Editing a minibinder against a YolD-like protein

The starting design was a 63-residue minibinder with three helices, the third lying against a YolD-like family protein from Alkalihalobacillus trypoxylicola. All structures and binding effects here were predicted from computer models of the interface, not measured.

Target sequence: MSEAIHLRRGNKLWEANFILPEQKEALRDLEKEESKVPQPMLDEQELYELGLVAHDSLKHTLDVKVTYWDKGFYKDVVGIVGHIDHQGGRFKLSVGEEYTWVDIDKLSHIERI

Starting binder: DEEEEAEEVERLARRILEEFRRGGGPASAFLRIIRRLLRRNPNEPARRLLRRFIFIVVVLLPD

A model of the two together, with the target as the first chain:
């Protein structure tokens, strides 16, 4: 009786299995957002302790592994602590002949290696 | 503002560093002073500045 309805239903089911490129991109973006973690919040004791490790690196030219938060993810970098930018709230980390800045507000951990 | 708070933090840093250089009290005394300042400054920008300050002061301590 409803053959036209069945054909319509069959076409709708076939179309539902087709994913547009824009929808696939949106799903990837959603998955990336779901994987993000919040920025760290270290208390006063933790910051004091990490400062001691950074102090040793600065004074004795010792390599440290610095873990910091960047746009939803933690990253590690190995280097030697150098100049402190007091106004910017960041410190310089020498990585071979290059350098990078680490924002103190995004700092998660520092350890000797 | 931020400039006034930065000046206050810098003055405190010099005082704490001077006490450390003269064989002052343990790290607990430093932390107690910082916690008092954090209670006095409830807004988030000031608290963020004070937390940065802890790290900076400790990194710059003399040996």
């Amino acid at each position: 009786m409803s053959e036209a309805i069945h054909l319509r239903r069959g076409n709708k089911l076939w179309e539902a299995n087709f994913i547009l490129p824009e929808q696939k991109e949106a799903l990837r973006d959603l998955e990336k957002e779901e994987s993000k973690v919040p920025q760290p919040m270290l208390d006063e004791q933790e910051l004091y302790e990490l400062g001691l490790v950074a102090h040793d690196s600065l004074k004795h030219t010792l390599d440290v592994k610095v873990t910091y938060w960047d746009k939803g993810f933690y990253k590690d970098v190995v280097g030697i602590v150098g100049h402190i930018d007091h106004q910017g709230g960041r410190f310089k980390l020498s990585v071979g002949e290059e350098y990078t800045w680490v924002d103190i507000d995004k700092l998660s951990h520092i350890e000797r290696i | 503002d931020e400039e006034e708070e930065a000046e206050e933090v810098e003055r405190l840093a010099r005082r704490i560093l001077e006490e450390f250089r003269r064989g002052g009290g343990p790290a607990s005394a430093f932390l107690r002073i910082i916690r008092r300042l954090l209670r006095r400054n409830p807004n988030e920008p000031a608290r963020r500045l004070l937390r940065r300050f802890i790290f900076i002061v400790v990194v710059l301590l003399p040996d």

On the binder's helix 3, Ile54, Phe55, Ile56, Val58 and Val59 covered a largely nonpolar site formed by the target's helices, strands and loops. Beside them, Arg52 formed a salt bridge with the target's Asp105. Helix 2 rested against the target's Glu44 and Tyr48, and the binder's tail reached the target's His55 and Lys59. The starting design served as the first lead.

1. The first candidate changed Arg52 to Trp and Val59 to Gln, both on helix 3. Besides its salt bridge, Arg52 had packed against the target's Gly89 and Ile104, while Val59 met the target's Gly51 and Ile84. Predicted binding was greatly reduced, and no reliable pose emerged. Losing a charge pair or putting an amide on a nonpolar patch could each have been responsible.

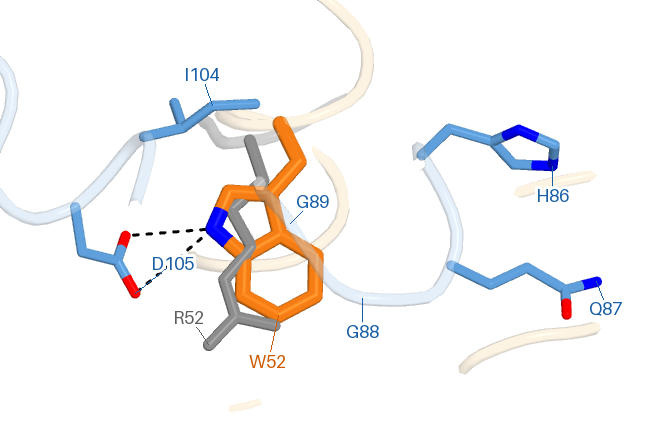
Arg52 to Trp near the target's Gly89, Ile104 and Asp105, with the old side chain gray, the new one orange and target residues blue. Only one of the repeated predictions is pictured each time, with dashes for its possible hydrogen bonds; a bond that most other predictions lack is treated as absent in the text.

2. Arg52 went to Gly and Leu61 to Ala. The arginine had paired with the target's Asp105, and Leu61 had made a backbone hydrogen bond to the target's His55. Predicted binding was reduced, with the binder's placement uncertain. Glycine cannot form a salt bridge and tends to loosen helices, though its effect was not isolated.

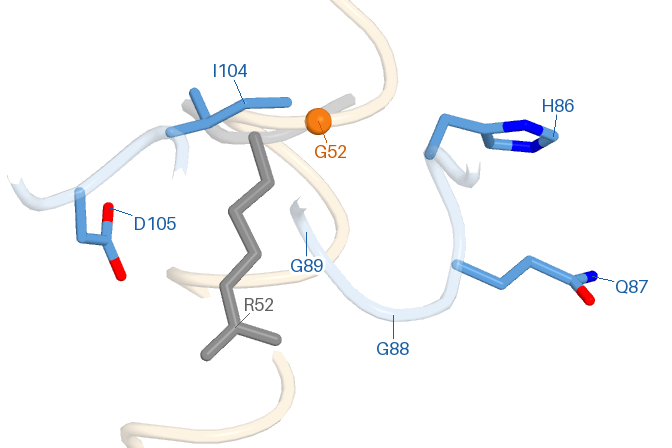
Arg52 to Gly near the target's Gly89, Ile104 and Asp105.

3. Ala27 to Val on helix 2 was combined with Arg51 to Val on helix 3. The old residues had touched the target's Tyr48 and Leu47, respectively. This pair reduced predicted binding. Both valines kept those partners, so the contacts offered no explanation; valine's modest helix propensity may have contributed.

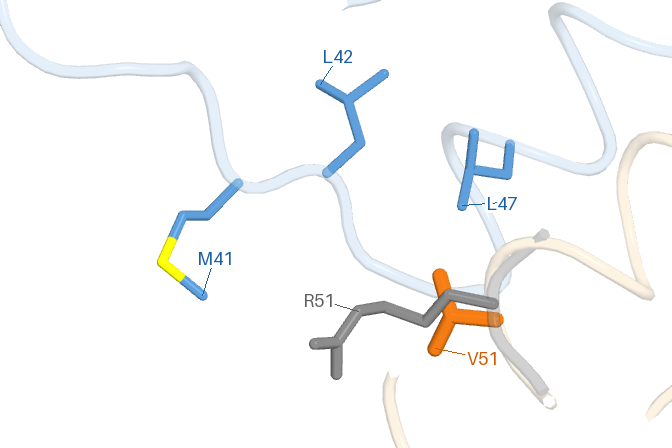
Arg51 to Val beside the target's Met41, Leu42 and Leu47.

4. Arg35 on helix 2, which grazed the target's Glu44 and Gln45, became Thr. Predicted binding was essentially unchanged, and the edit was not kept. Threonine still brushed the target's Glu44, suggesting that this peripheral arginine had added little.

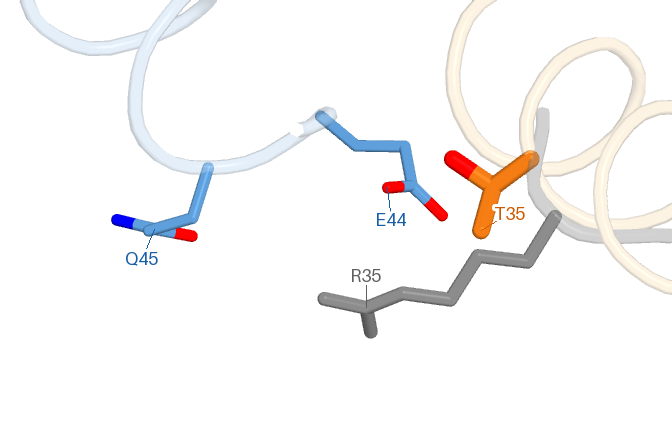
Arg35 to Thr near the target's Glu44 and Gln45.

5. This candidate carried Ser28 to Ala on helix 2 and Asp63 to Asn at the tail's end. Ser28 had no lasting target contact, while Asp63 lay against the target's Lys59. Predicted binding stayed about level, so the current lead stood. Neither new residue held a contact, implying that the one to the target's Lys59 was dispensable.

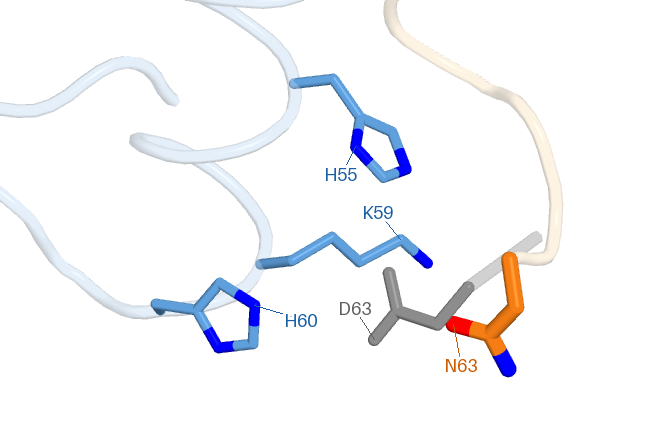
Asp63 to Asn near the target's His55, Lys59 and His60.

6. Phe55 and Asp63 both became His. Phe55 had filled a pocket lined by the target's Leu50, Gly51, Ala54, Phe91, Ile104, Leu107 and Ile110, and Asp63 had touched the target's Lys59. A large reduction in predicted binding followed, without a dependable pose. Since the tail had just tolerated an edit, the likelier cause was a smaller, polar ring in that hydrophobic pocket.

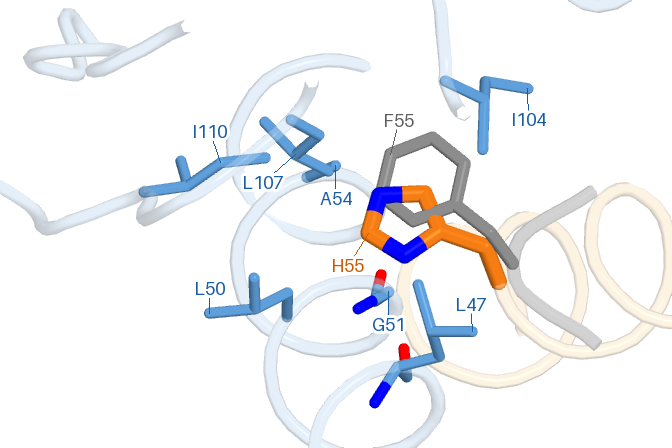
Phe55 to His among the target's Leu50, Ala54, Ile104 and Leu107, with the variant overlaid on the earlier pose.

7. Arg14, on helix 1 and without a consistent target contact, was changed to Ser. Predicted binding improved greatly, and this candidate became the current lead. Serine only grazed the target's His86, and Leu61 lost its hydrogen bond to the target's His55, so the contacts hardly accounted for the gain. Removing a long, charged side chain may have let helix 1 settle against the target's His86 loop.

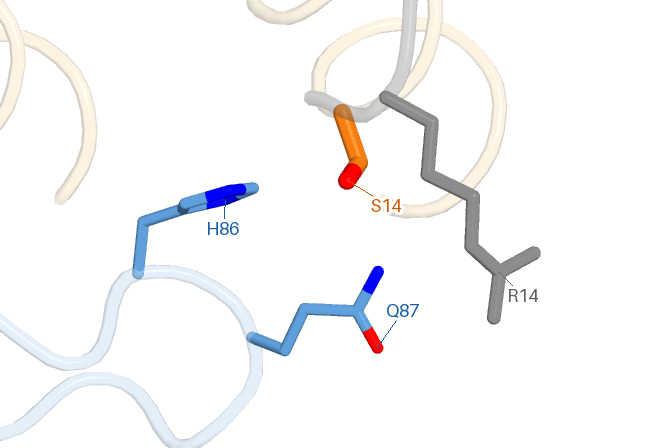
Arg14 to Ser near the target's His86 and Gln87, with the old binder overlaid on the new pose.

8. Arg52 to Lys was paired with Phe55 to Ser. These positions had supplied the salt bridge to the target's Asp105 and the ring in the hydrophobic pocket. Predicted binding was sharply reduced, and the model could not place the binder with confidence. Lysine preserved the charge, whereas serine would leave the pocket nearly empty, making it the stronger suspect.

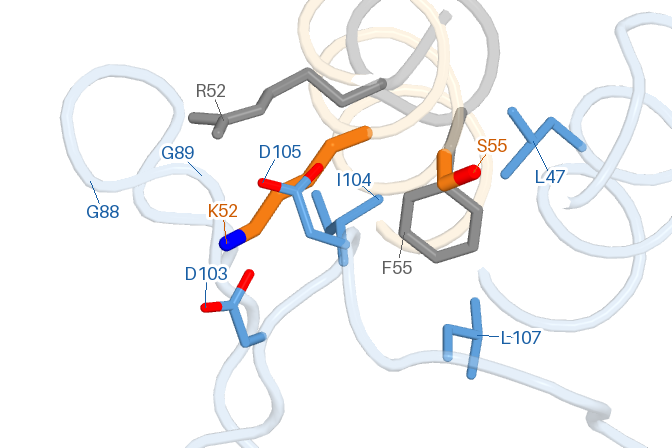
Phe55 to Ser and Arg52 to Lys near the target's Ile104, Asp105 and Leu107, with the variant overlaid on the earlier pose.

9. On helix 3, Arg51 became Ser and Leu60 became Gln. In the current lead, Arg51 lay against the target's Asp43 and Leu47, and Leu60 against the target's Ile84. The edits greatly reduced predicted binding. Serine barely reached the target's Leu42 and Leu47; glutamine kept the packing partner and hydrogen-bonded to the target's His86. Elsewhere contacts reshuffled, with Leu17 leaving the target's His86 and Leu31 leaving the target's Tyr48. The new polar bond apparently could not offset poorer nonpolar packing.

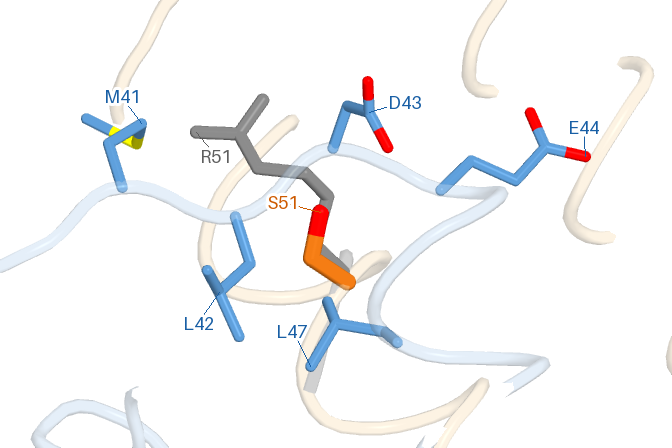
Arg51 to Ser near the target's Leu42, Asp43 and Leu47.

10. Leu12 on helix 1 went to Arg, and Pro62 in the tail to Ser. Neither had touched the target consistently. Predicted binding was improved, and both edits entered the current lead. Ser62 now packed against the target's His55, while Arg12 made no regular contact. Freeing the tail from proline's rigid ring may have helped, but the edits were not tested separately.

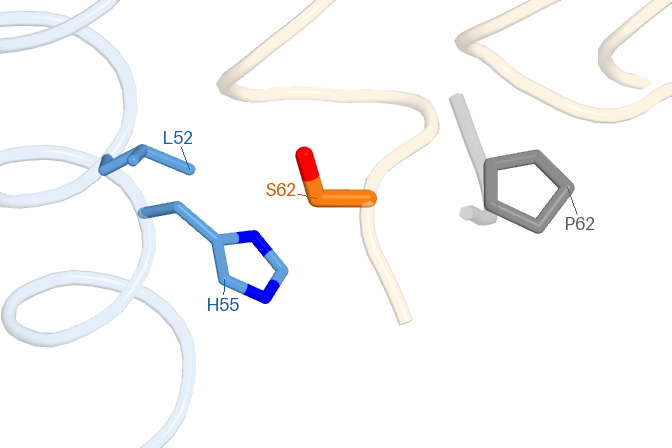
Pro62 to Ser beside the target's Leu52 and His55.

11. Next came Arg52 to Leu with Leu60 to Val, at the residues that paired with the target's Asp105 and covered the target's Ile84. Predicted binding was reduced by a wide margin. Leu52 touched the target's Ile104 and Asp105 but could form no salt bridge. Val60 only skimmed the target's Ile84 and His86, and Leu17 lost contact with the latter. Both missing charge and shorter reach were plausible causes.

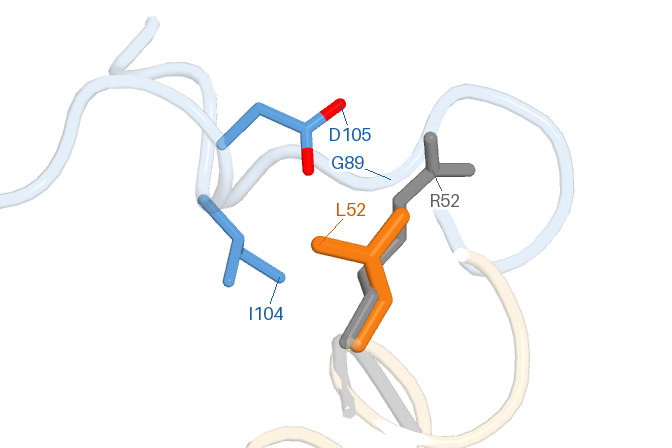
Arg52 to Leu near the target's Gly89, Ile104 and Asp105.

12. Glu10 on helix 1 became Tyr, and Asp63 became Glu. Glu10 had brushed the target's Gln87, and Asp63 now had a backbone hydrogen bond to the target's His55. The result was reduced predicted binding. Yet Tyr10 packed on the target's Gln87 and hydrogen-bonded to the backbone of its His86, Glu18 also reached that histidine, and Glu63 formed a salt bridge with the target's Lys59. These gains left the decline unexplained, though exposed polar contacts often add little because water competes for them.

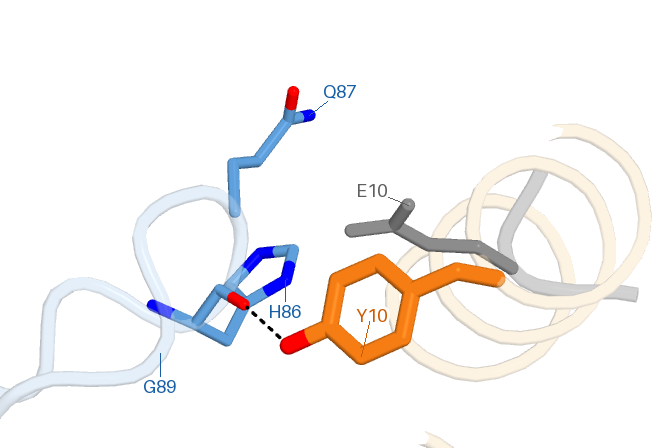
Glu10 to Tyr near the target's His86, Gln87 and Gly89.

13. Leu38 to Glu on helix 2 accompanied Leu60 to Phe. The leucines had rested on the target's Glu44 and Ile84, respectively. Predicted binding was strongly reduced. Glu38 brought a negative charge close to the target's Glu44, probably causing repulsion. Phe60 kept its partner, but Ile56 lost contact with the target's Ile84, perhaps through crowding. New contacts from Arg35 and Arg51 did not compensate.

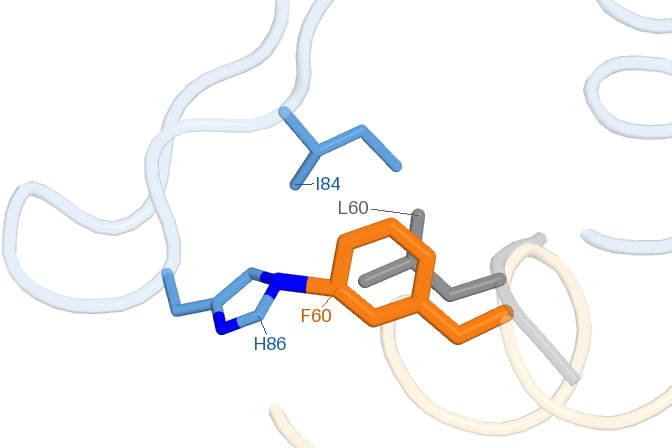
Leu60 to Phe beside the target's Ile84 and His86.

14. Ile56 was changed to Tyr and Val59 to Ser. Ile56 had nestled among the target's Ile84, His86 and Ile104; Val59 had met the target's Gly51 and Ile84, with a backbone hydrogen bond to its His55. This candidate showed greatly reduced predicted binding and no trustworthy pose. Tyrosine may have been too bulky, and serine, like glutamine earlier, too polar.

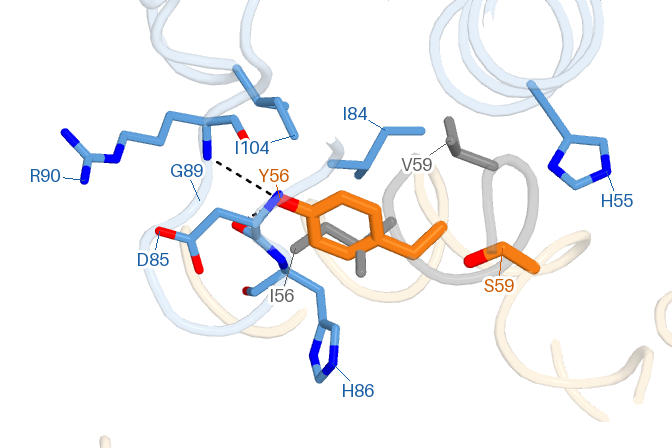
Ile56 to Tyr and Val59 to Ser near the target's His55, Ile84, His86 and Ile104.

15. Leu17 on helix 1 became Pro, and the binder's Glu44 on helix 3 became Gln. The former had packed against the target's His86, and the latter had grazed the target's Met41. Predicted binding was much reduced. Neither replacement held a contact, although Arg52 added packing against the target's Asp105. Proline probably disrupted helix 1, making it the likelier cause.

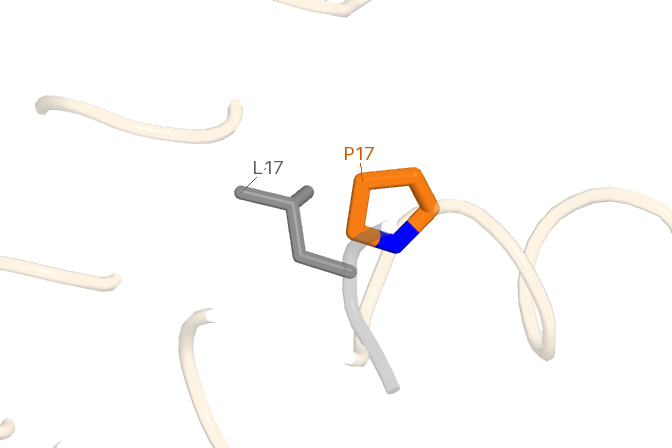
Leu17 to Pro, with the old binder overlaid on the new pose and no target residue near enough to draw.

16. Arg52 to Gln came with Val58 to Glu. Arg52 had bridged to the target's Asp105, while Val58 sat against the target's Tyr48, Gly51 and Leu52. Again predicted binding was heavily reduced, and the pose was unresolved. Removing a charge from an ion pair and adding one to a nonpolar face could both have been costly.

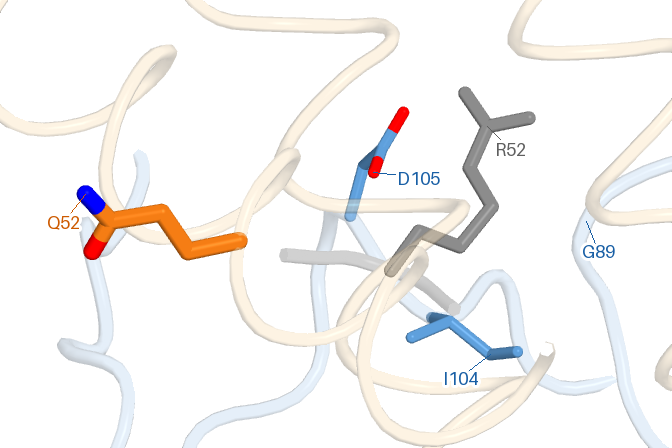
Arg52 to Gln near the target's Gly89, Ile104 and Asp105, with the variant overlaid on the earlier pose.

17. Asp63, with its backbone hydrogen bond to the target's His55, was changed to Gln. This left predicted binding about the same, and the current lead was retained. The backbone bond shifted to the target's Lys59, suggesting an adaptable tail with little need for the acidic side chain.

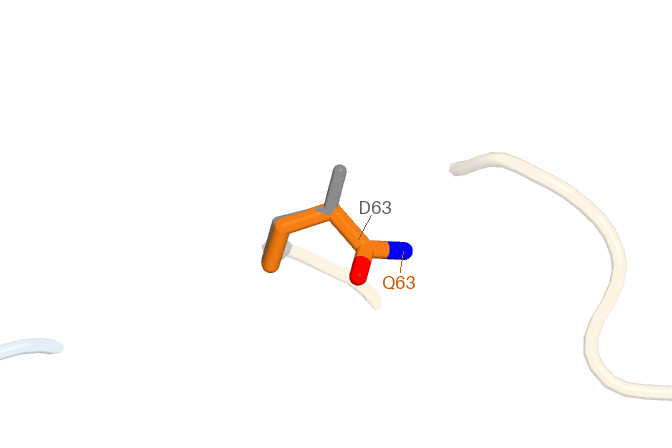
Asp63 to Gln, with no target residue near enough to draw.

18. Arg35 became Phe and Arg52 became Ile. Arg35 had lightly touched the target's Glu44 and Tyr48, and Arg52 had held the salt bridge to its Asp105. The reduction in predicted binding was large. Phe35 packed on the target's Glu44, and Ile52 on its Ile104 and Asp105, without the charge pair. Arg12 gained salt bridges to the target's Asp43 and Glu44, while Leu17 and Ile54 each lost a contact. The binder had apparently shifted, possibly for want of Arg52.

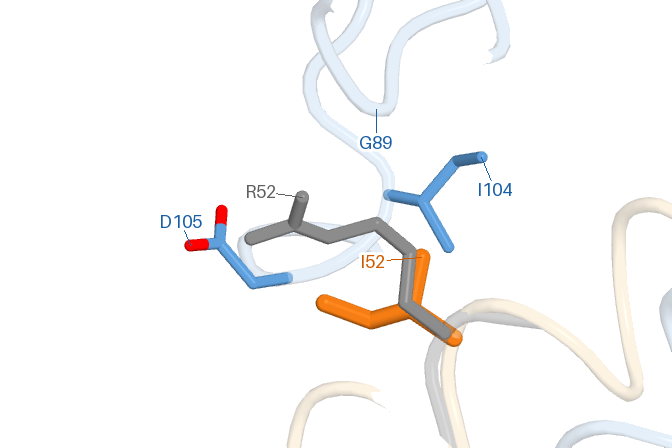
Arg52 to Ile near the target's Gly89, Ile104 and Asp105.

19. Asp1 at the N-terminus went to Ser, and Ala46 on helix 3 to Val. Neither had a persistent target contact. Predicted binding improved, and both edits were kept. The new residues also lacked steady contacts, so any benefit was presumably indirect, perhaps through the binder's own packing or charge.

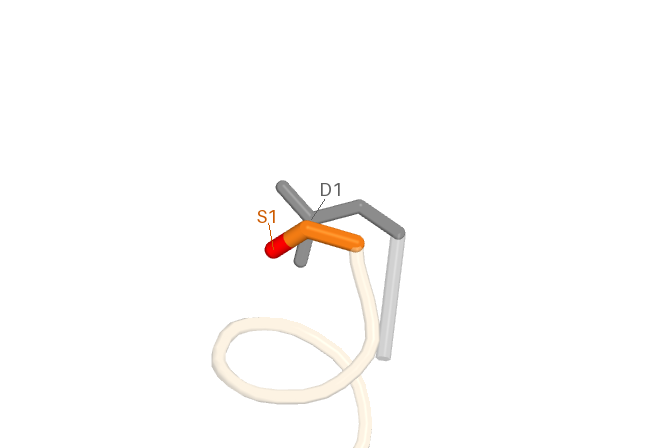
Asp1 to Ser, with no target residue near enough to draw.

The best design was this last candidate, combining Asp1 to Ser, Leu12 to Arg, Arg14 to Ser, Ala46 to Val and Pro62 to Ser. Its modelled interface was confident, and its predicted binding was greatly improved over the start.

Final binder: SEEEEAEEVERRASRILEEFRRGGGPASAFLRIIRRLLRRNPNEPVRRLLRRFIFIVVVLLSD

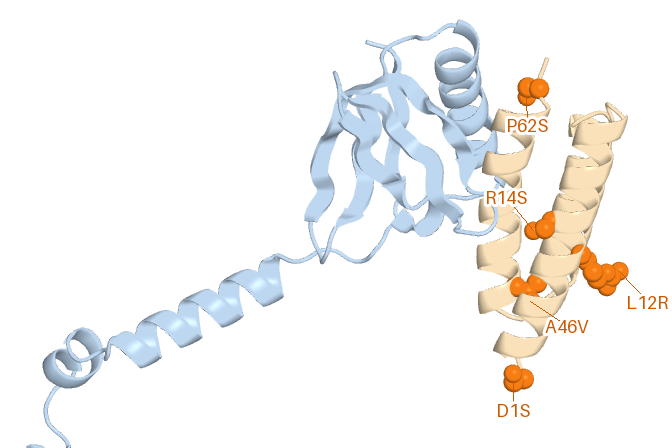
The final complex, with the target pale blue, the binder pale orange and side chains differing from the start as orange spheres.

For this target, the predictions favored a hydrophobic face on helix 3: a large nonpolar ring at position 55 in the pocket by the target's Phe91, with aliphatic Ile54, Ile56, Val58, Val59 and Leu60 around it. They also favored Arg52 opposite the target's Asp105 and long Arg51 over its Leu47. Leu17, Leu31 and Leu38 supplied flanking contacts with the target's His86, Tyr48 and Glu44. Support for these preferences came from contacts and paired edits, so individual contributions remained uncertain.

The gains arose outside that core, most clearly from a small serine at position 14 and possibly from serine at 62, while positions 35 and 63 tolerated some polar replacements. The predictions argued against polar or charged residues on the hydrophobic face, extra bulk at 56 or 60, loss of Arg52, an acid beside the target's Glu44, and proline within helix 1.